Shaping a nanobody against an AbiEi family antitoxin

The target is a type IV toxin-antitoxin system AbiEi family antitoxin from Microbacterium: MADIELMRFIERAPLRTVRWEDVAAHVPNAARTLARLADMGALTRIARGVYIAPPEGADGRTWKPPLEAAALALGTARYGQRRVVLAGIGAARHWGAIPRALANTTLAVAVRGRQPVTLETGGTVTFVHRNLEQLDATLEPTVLGEALVATPAQTIFDLTRRHNGVIPERDTDEAVRNLMSRITKEELADIALRAQRVPAAVTRILNQRALDG

The starting binder is a nanobody: EVQLVESGGGLVQPGGSLTLSCAASGFTLSNLVVAWYRQAPGKKRELVAGIFDDGSTTYMDSVKGRFTISRDNAKNSVYLQMNSLRAEDTAVYYCATTLNPRRVSLLLYAMDLWGQGTLVTVSS

Predicted starting complex, target first:
């Protein structure tokens, strides 16, 4: 497979992203070939053996994906399309609830025990185990293509749960306040009804909306 | 006109089996999330089983191992095979879908279109 055919294959891959293992059936010495293409600026390496084809016209040596898009790209390359959901503070960032870039993001996956990854393009991806079938998510555009992102209501619920968060409480509180304009009381109430324990912040929100409605 | 039409309900003895069908007309079910819900008298409507656009499935705990949801895109239909039925399974069963291929959710409020329901009665 010639370099131009390989680049076309990568550009058509989910989120324009491949692992060297995905390429190995198409070229000899896939790892070396991908590294060479990255050195030439045709690809961006985000982690060991993981490469993105940058948007058309971008130099892969200088272009950096947004952290949320890079996290989705890494997770999709590792676990498959539809097997990862941008969640927690990462979803909040996607919805504009945090108007600044963050050092950390969160990716929900169906597997346990995955250690955080510090991307070569900057930032850290934290993996959380979730039953993905029970999440409320939508397909959302990113600079790399479409991916699953937790809805605003799911994000509020997730951010208000007590957990061993890496994200400062100030950032989660800001995100929750900003997401509240994007939800219906029915959306939040339905998520709360599925939970065994409802966060106090969610209960306060639901009680306030009942008085208004 | 877009519709979901359930069929296959009826009276069955404990331990028996039924197959529920949900046929779509006026639109294509492929690539949509489809789910079965049930509502017993005096109770809230609850998720029974769901099938995602990629073919993966999920079930409520009390039916897991007894019920199987499946999709046949050629027939534009979804099925619920119910085995080892119990009195507690007596309910009106509804199928529902999001109509939005971008929505990946089994939450009640995410469902845009509902069938009219089919009654399942499990009784001696």
């Amino acid at each position: 497979m010639a370099d131009i055919e390989l680049m076309r294959f990568i550009e058509r891959a989910p989120l324009r992203t491949v692992r060297w293992e995905d390429v190995a059936a198409h070229v000899p010495n896939a790892a070396r070939t991908l590294a060479r293409l990255a050195d030439m600026g045709a690809l961006t390496r985000i982690a060991r053996g993981v490469y993105i084809a940058p948007p058309e016209g971008a130099d892969g040596r200088t272009w950096k994906p947004p952290l949320e898009a890079a996290a989705l790209a890494l997770g999709t390359a590792r676990y498959g399309q539809r097997r990862v959901v941008l969640a927690g503070i990462g979803a909040a960032r996607h919805w504009g609830a945090i108007p600044r870039a963050l050092a950390n993001t969160t990716l929900a996956v169906a597997v346990r025990g995955r250690q955080p990854v510090t991307l070569e393009t900057g930032g850290t991806v934290t993996f959380v185990h979730r039953n993905l079938e029970q999440l409320d998510a939508t397909l959302e555009p990113t600079v790399l293509g479409e991916a699953l992102v937790a809805t605003p209501a799911q994000t509020i619920f997730d951010l208000t749960r007590r957990h061993n968060g890496v994200i400062p409480e100030r950032d989660t509180d800001e995100a929750v306040r900003n997401l509240m304009s994007r939800i219906t009381k029915e959306e939040l109430a339905d998520i709360a009804l599925r939970a065994q324990r409802v966060p106090a912040a969610v209960t306060r929100i639901l009680n306030q909306r009942a008085l208004d409605g | 006109e877009v519709q979901l039409v359930e069929s296959g309900g009826g009276l069955v003895q404990p331990g028996g089996s039924l197959t529920l069908s949900c046929a779509a007309s006026g639109f294509t079910l492929s690539n949509l999330v489809v789910a079965w819900y049930r509502q017993a008298p005096g109770k809230k409507r609850e998720l029974v089983a769901g099938i995602f656009d990629d073919g993966s499935t999920t079930y409520m705990d009390s039916v897991k191992g007894r019920f199987t949801i499946s999709r046949d895109n050629a027939k534009n239909s979804v099925y619920l095979q119910m085995n080892s039925l119990r009195a507690e399974d007596t309910a009106v069963y509804y199928c529902a879908t999001t109509l939005n291929p971008r929505r990946v959710s089994l939450l009640l409020y995410a469902m845009d279109l509902w069938g009219q329901g089919t009654l399942v009665t499990v009784s001696s």

The site centers on a target strand running from L135 to P141, with E146 and L148 nearby. Around it lie E133 and Q134, a helix carrying E187, D190, I191 and R194, and a loop bearing R82. The surface is largely acidic. The binder's CDR3 loop pairs with the strand and reaches the helix, while CDR2 faces R82 and E133. Residues are numbered sequentially along each chain, without an antibody numbering scheme.

All structures and outcomes here are computational predictions, not measurements. Each variant makes one swap in the parent, meaning the best design so far, and is compared with it.

The binder with S to V at position 105, in CDR3, is predicted to bind far less avidly than the parent. Serine rests against target D136 and hydrogen bonds to it. With valine, the complex cannot be placed reliably. Valine is branched and has no hydroxyl, so a lost bond and crowding are both plausible causes.

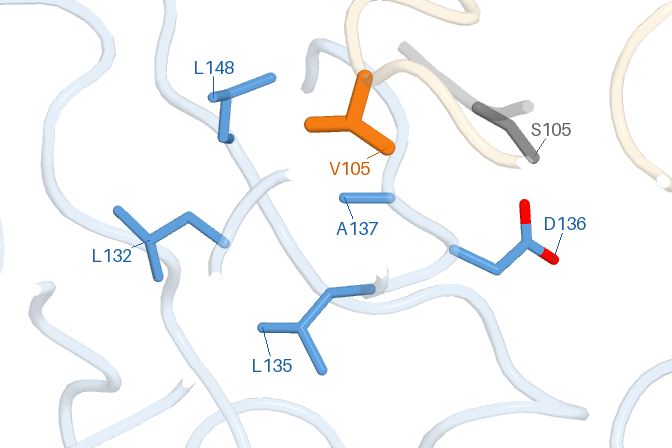
S to V at position 105, with the old side chain in gray, the new one in orange, and target residues including L135, D136 and A137 in blue. In every panel, a dashed line is a polar contact in that particular model; the text goes by what most predictions agree on, which may be fewer bonds.

Consider R to S at position 102, also in CDR3. This variant is expected to bind more weakly than the parent. Arginine forms a salt bridge with target E146 and lies against L139. Serine keeps the main-chain hydrogen bond to L139 and shows a backbone bond to T138, but it loses the bridge and the packing, which probably explains the drop. R102 stays.

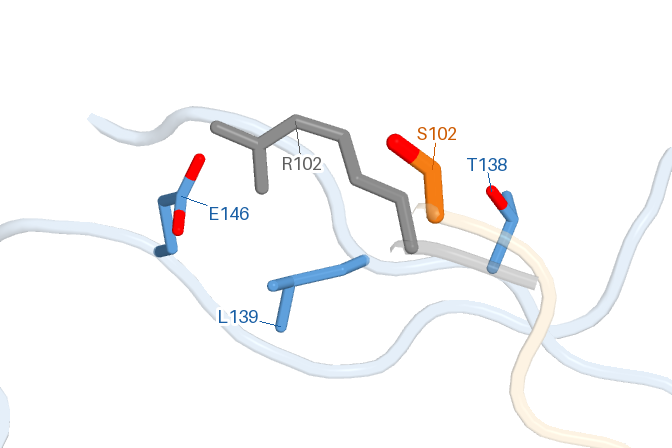
R to S at position 102, beside target T138, L139 and E146.

S to K at position 105 gives a far worse predicted binder. No dependable model of the complex emerges. Lysine might seem a natural partner for target D136, but its long chain probably cannot fit where serine makes its short hydrogen bond.

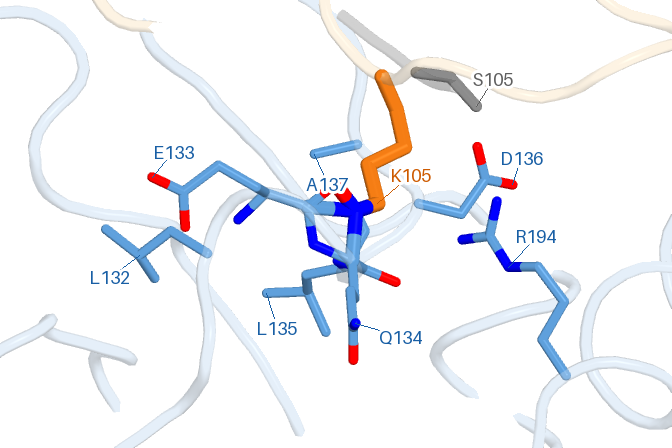
S to K at position 105, with target E133, Q134, D136 and R194.

D to T at position 54, in CDR2, pushes predicted binding upward. Aspartate only grazes target R82, whereas threonine settles against it. Close packing seems to be worth more here than a poorly placed negative charge, perhaps because binder D53 already supplies a salt bridge to R82. This variant becomes the parent.

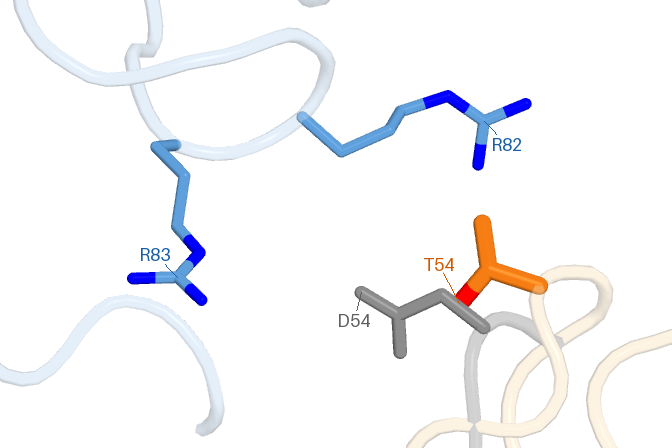
D to T at position 54, near target R82 and R83.

With R to N at position 103, in CDR3, the binder is expected to hold the target far less avidly. Arginine makes a salt bridge with target D136, and the asparagine variant has no trustworthy bound arrangement. Being shorter and neutral, asparagine cannot replace that charge pair, which may help anchor the loop.

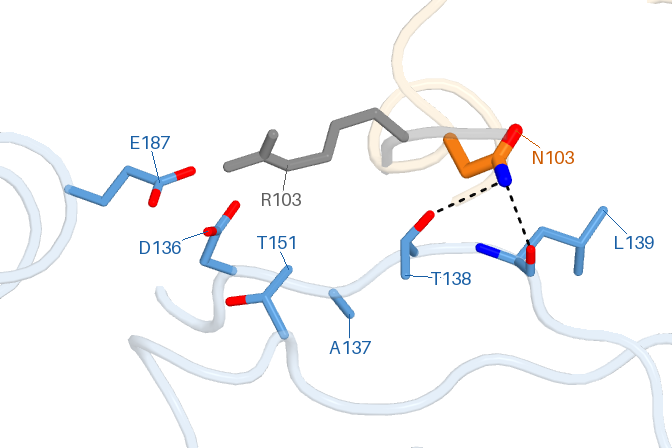
R to N at position 103, with target D136, T138, T151 and E187.

Take S to Y at position 105. This variant is modelled to bind far more weakly than the parent. Tyrosine has a hydroxyl, but carries it at the far end of a large ring, and again the binder's placement is uncertain. Together with valine and lysine, this suggests that the spot beside target D136 needs a side chain both small and polar.

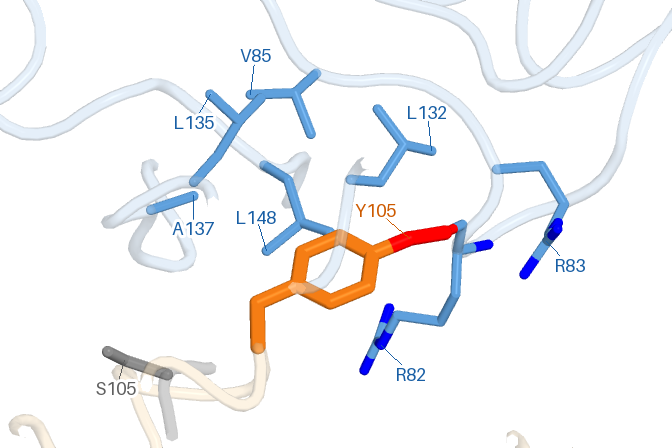
S to Y at position 105, with target R82, L132, L135 and L148.

L to H at position 107, in CDR3, makes a much worse binder in the prediction. In the parent, leucine lies against target D136 and R194. Histidine keeps those contacts, reaches D190 and I191, and hydrogen bonds to D190 and R194. Binder L108 also gains a backbone bond to D190, and binder Y109 meets E187. These contacts do not explain the loss, although partly burying a polar ring may be costly.

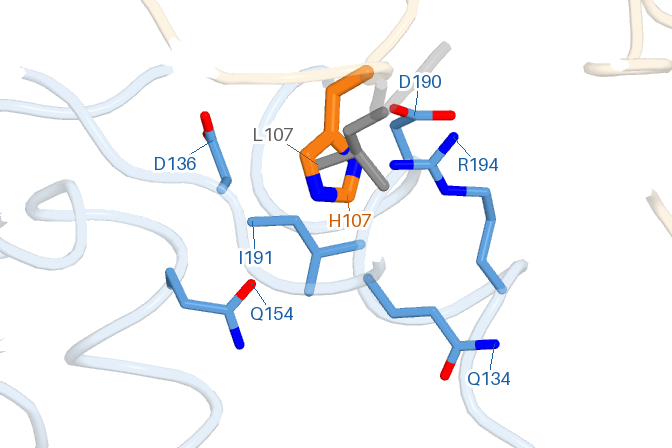
L to H at position 107, among target D136, D190, I191 and R194.

T to S at position 58, in CDR2, leaves computed binding about where it is. Threonine touches target E133 and hydrogen bonds to it, while serine hardly reaches it. Gains between CDR3 and target E187, D190 and I191 may compensate, or the threonine contact may matter little. The parent keeps T58.

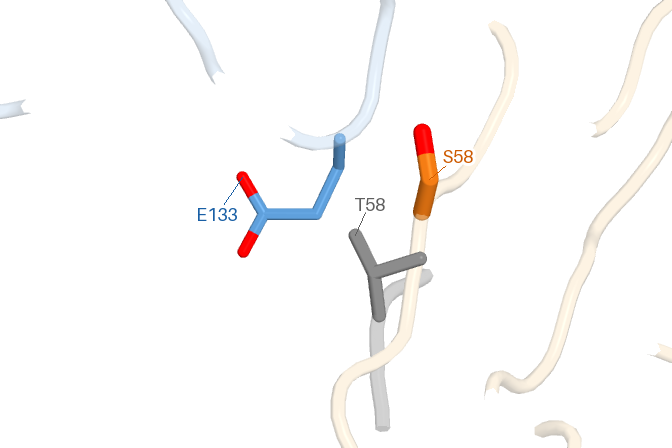
T to S at position 58, beside target E133.

The binder with L to Y at position 107 is predicted to bind more avidly than the parent. Tyrosine retains leucine's contacts with target D136 and R194, extends over D190 and I191, and hydrogen bonds to the backbone of Q134. Elsewhere, binder S56 bonds to target E133 as binder T58 loses its packing there, and binder L108 and Y109 gain the same contacts as in the histidine variant. A broad ring with a polar tip appears to suit this space between strand and helix. Y107 is carried forward alongside T54.

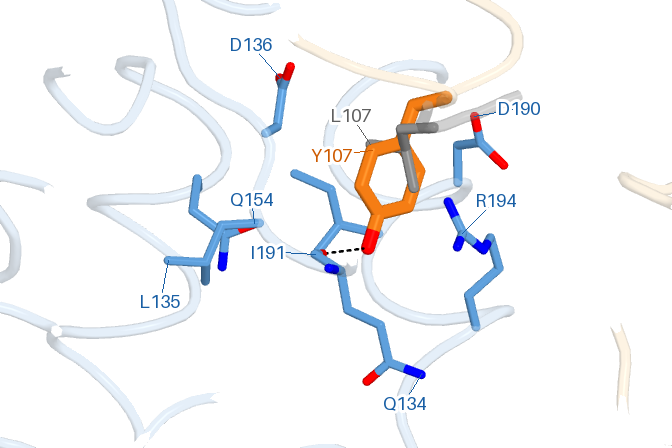
L to Y at position 107, among target Q134, D136, D190, I191 and R194.

Now consider Y to F at position 107. This variant is computed to bind more weakly than the parent. Phenylalanine covers the same target residues but cannot bond to the Q134 backbone. Because the swap removes only the hydroxyl, it is good evidence that this group contributes beyond the packing of the ring.

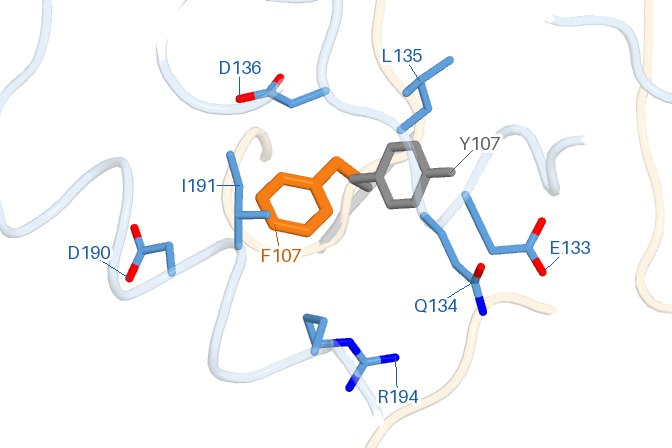
Y to F at position 107, with the parent overlaid on the variant's pose near target Q134, D136 and R194.

F to Y at position 52, in CDR2, yields a worse predicted binder. Phenylalanine sits against target E133, whereas tyrosine lies against R82. Binder L47 and L106 take up contact with E133, and binder S105 gains a bond to the L135 backbone. However, the binder loses the S56 bond to E133, the packing of R102 on L139 and that of S105 on D136. The added hydroxyl seems to shift the interface at the expense of its grip on the strand.

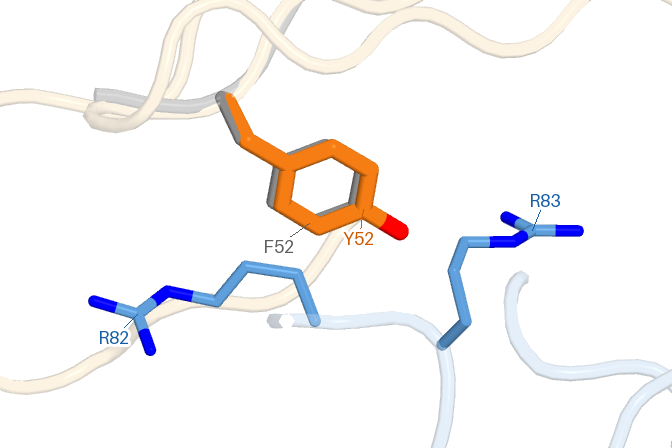
F to Y at position 52, with the parent overlaid on the variant's pose near target R82 and R83.

Y to M at position 109, in CDR3, pushes modelled binding downward. Tyrosine hydrogen bonds to target D136 and contacts D136, E187 and D190. Methionine lets go of D136, lies along E186, E187 and D190, and adds a backbone bond to D190. Its nonpolar side chain probably offers these acidic residues too little to replace the hydroxyl.

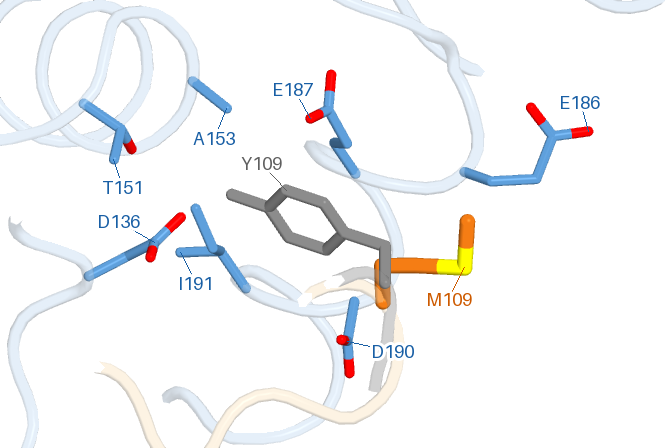
Y to M at position 109, with target D136, E186, E187 and D190.

With R to P at position 102, the binder is expected to bind far less avidly. In the parent, arginine bridges to target E146, rests on L139 and makes backbone hydrogen bonds with T138 and L139. The proline variant gives no reliable complex. Proline lacks both the charge and a backbone NH, so it may break the strand pairing that serine preserves.

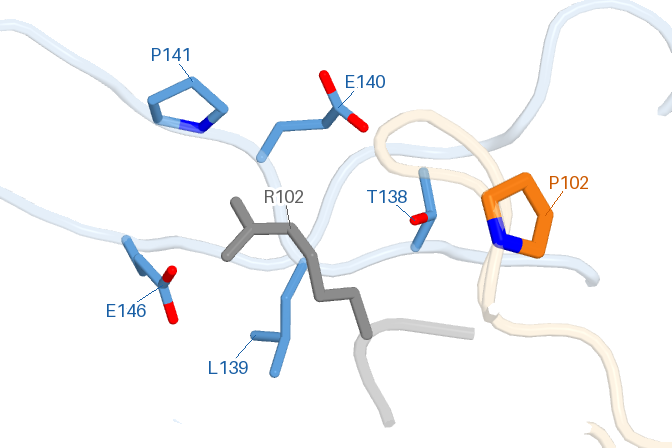
R to P at position 102, with the variant overlaid on the parent's pose near target T138, L139 and E146.

Take Y to S at position 109. This variant is predicted to bind more strongly than the parent. Serine gives up target D136, stays against E187, and hydrogen bonds to D190 through both backbone and side chain. Methionine also makes the backbone bond, so the small, well-placed hydroxyl is the likelier source of the gain. S109 joins the parent.

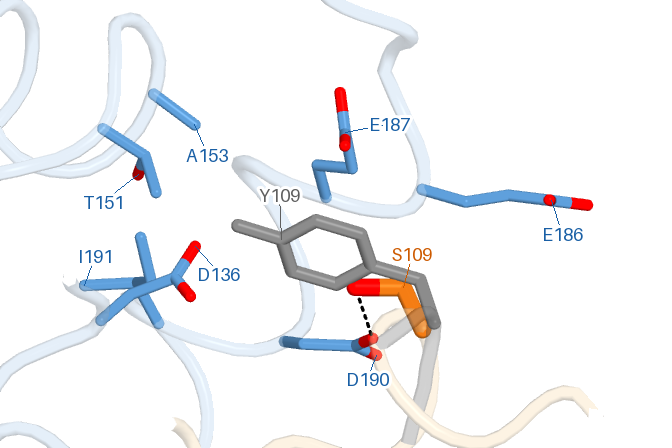
Y to S at position 109, with target D136, E187 and D190.

S to R at position 109 produces a far worse binder, as modelled. Arginine forms a salt bridge with target D190, but serine's hydrogen bonds and its E187 contact disappear. Binder F52 moves from E133 to R82 while binder L47 meets E133, and binder R102 and Y107 lose their packing on L139 and D190, respectively. Accommodating the long side chain apparently costs more than the charge pair returns. S109 stays.

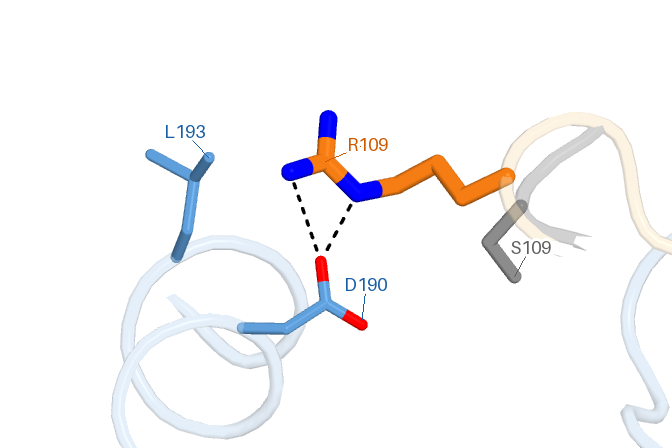
S to R at position 109, with the parent overlaid on the variant's pose near target D190 and L193.

The best design overall combines D to T at position 54, L to Y at position 107 and Y to S at position 109, and its predicted binding is far better than that of the starting nanobody: EVQLVESGGGLVQPGGSLTLSCAASGFTLSNLVVAWYRQAPGKKRELVAGIFDTGSTTYMDSVKGRFTISRDNAKNSVYLQMNSLRAEDTAVYYCATTLNPRRVSLYLSAMDLWGQGTLVTVSS

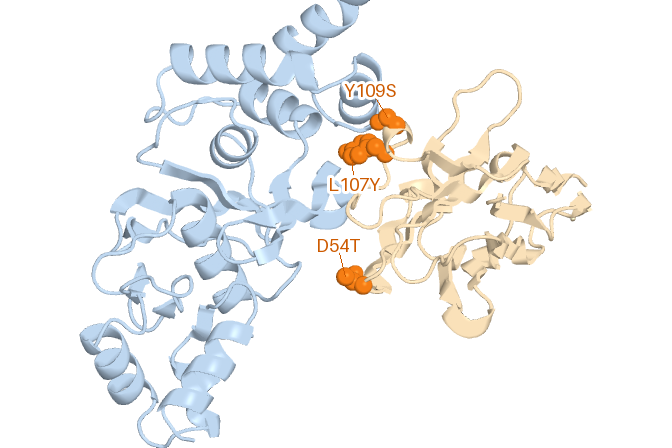
The whole final complex, with the target in pale blue, the binder in pale orange and the side chains that differ from the start as orange spheres.

The predictions favor a binder whose CDR3 pairs with the target strand through the backbone at positions 102 and 104, with V104 resting on target L148. They favor arginines at 102 and 103 to meet target E146 and D136, and serines at 105 and 109 to hydrogen bond to D136 and D190. Position 107 does best with tyrosine, whose ring packs against the helix while its hydroxyl reaches the Q134 backbone. In CDR2, the preferred arrangement puts phenylalanine at 52 against target E133, with aspartate at 53 and threonine at 54 against R82. Position 58 accepts threonine or serine.

The same predictions argue against larger side chains at 105, serine or proline at 102, asparagine at 103, histidine at 107, tyrosine at 52, and methionine or arginine at 109. Although the site is acidic, positive charge seems to help only where the side chain also fits.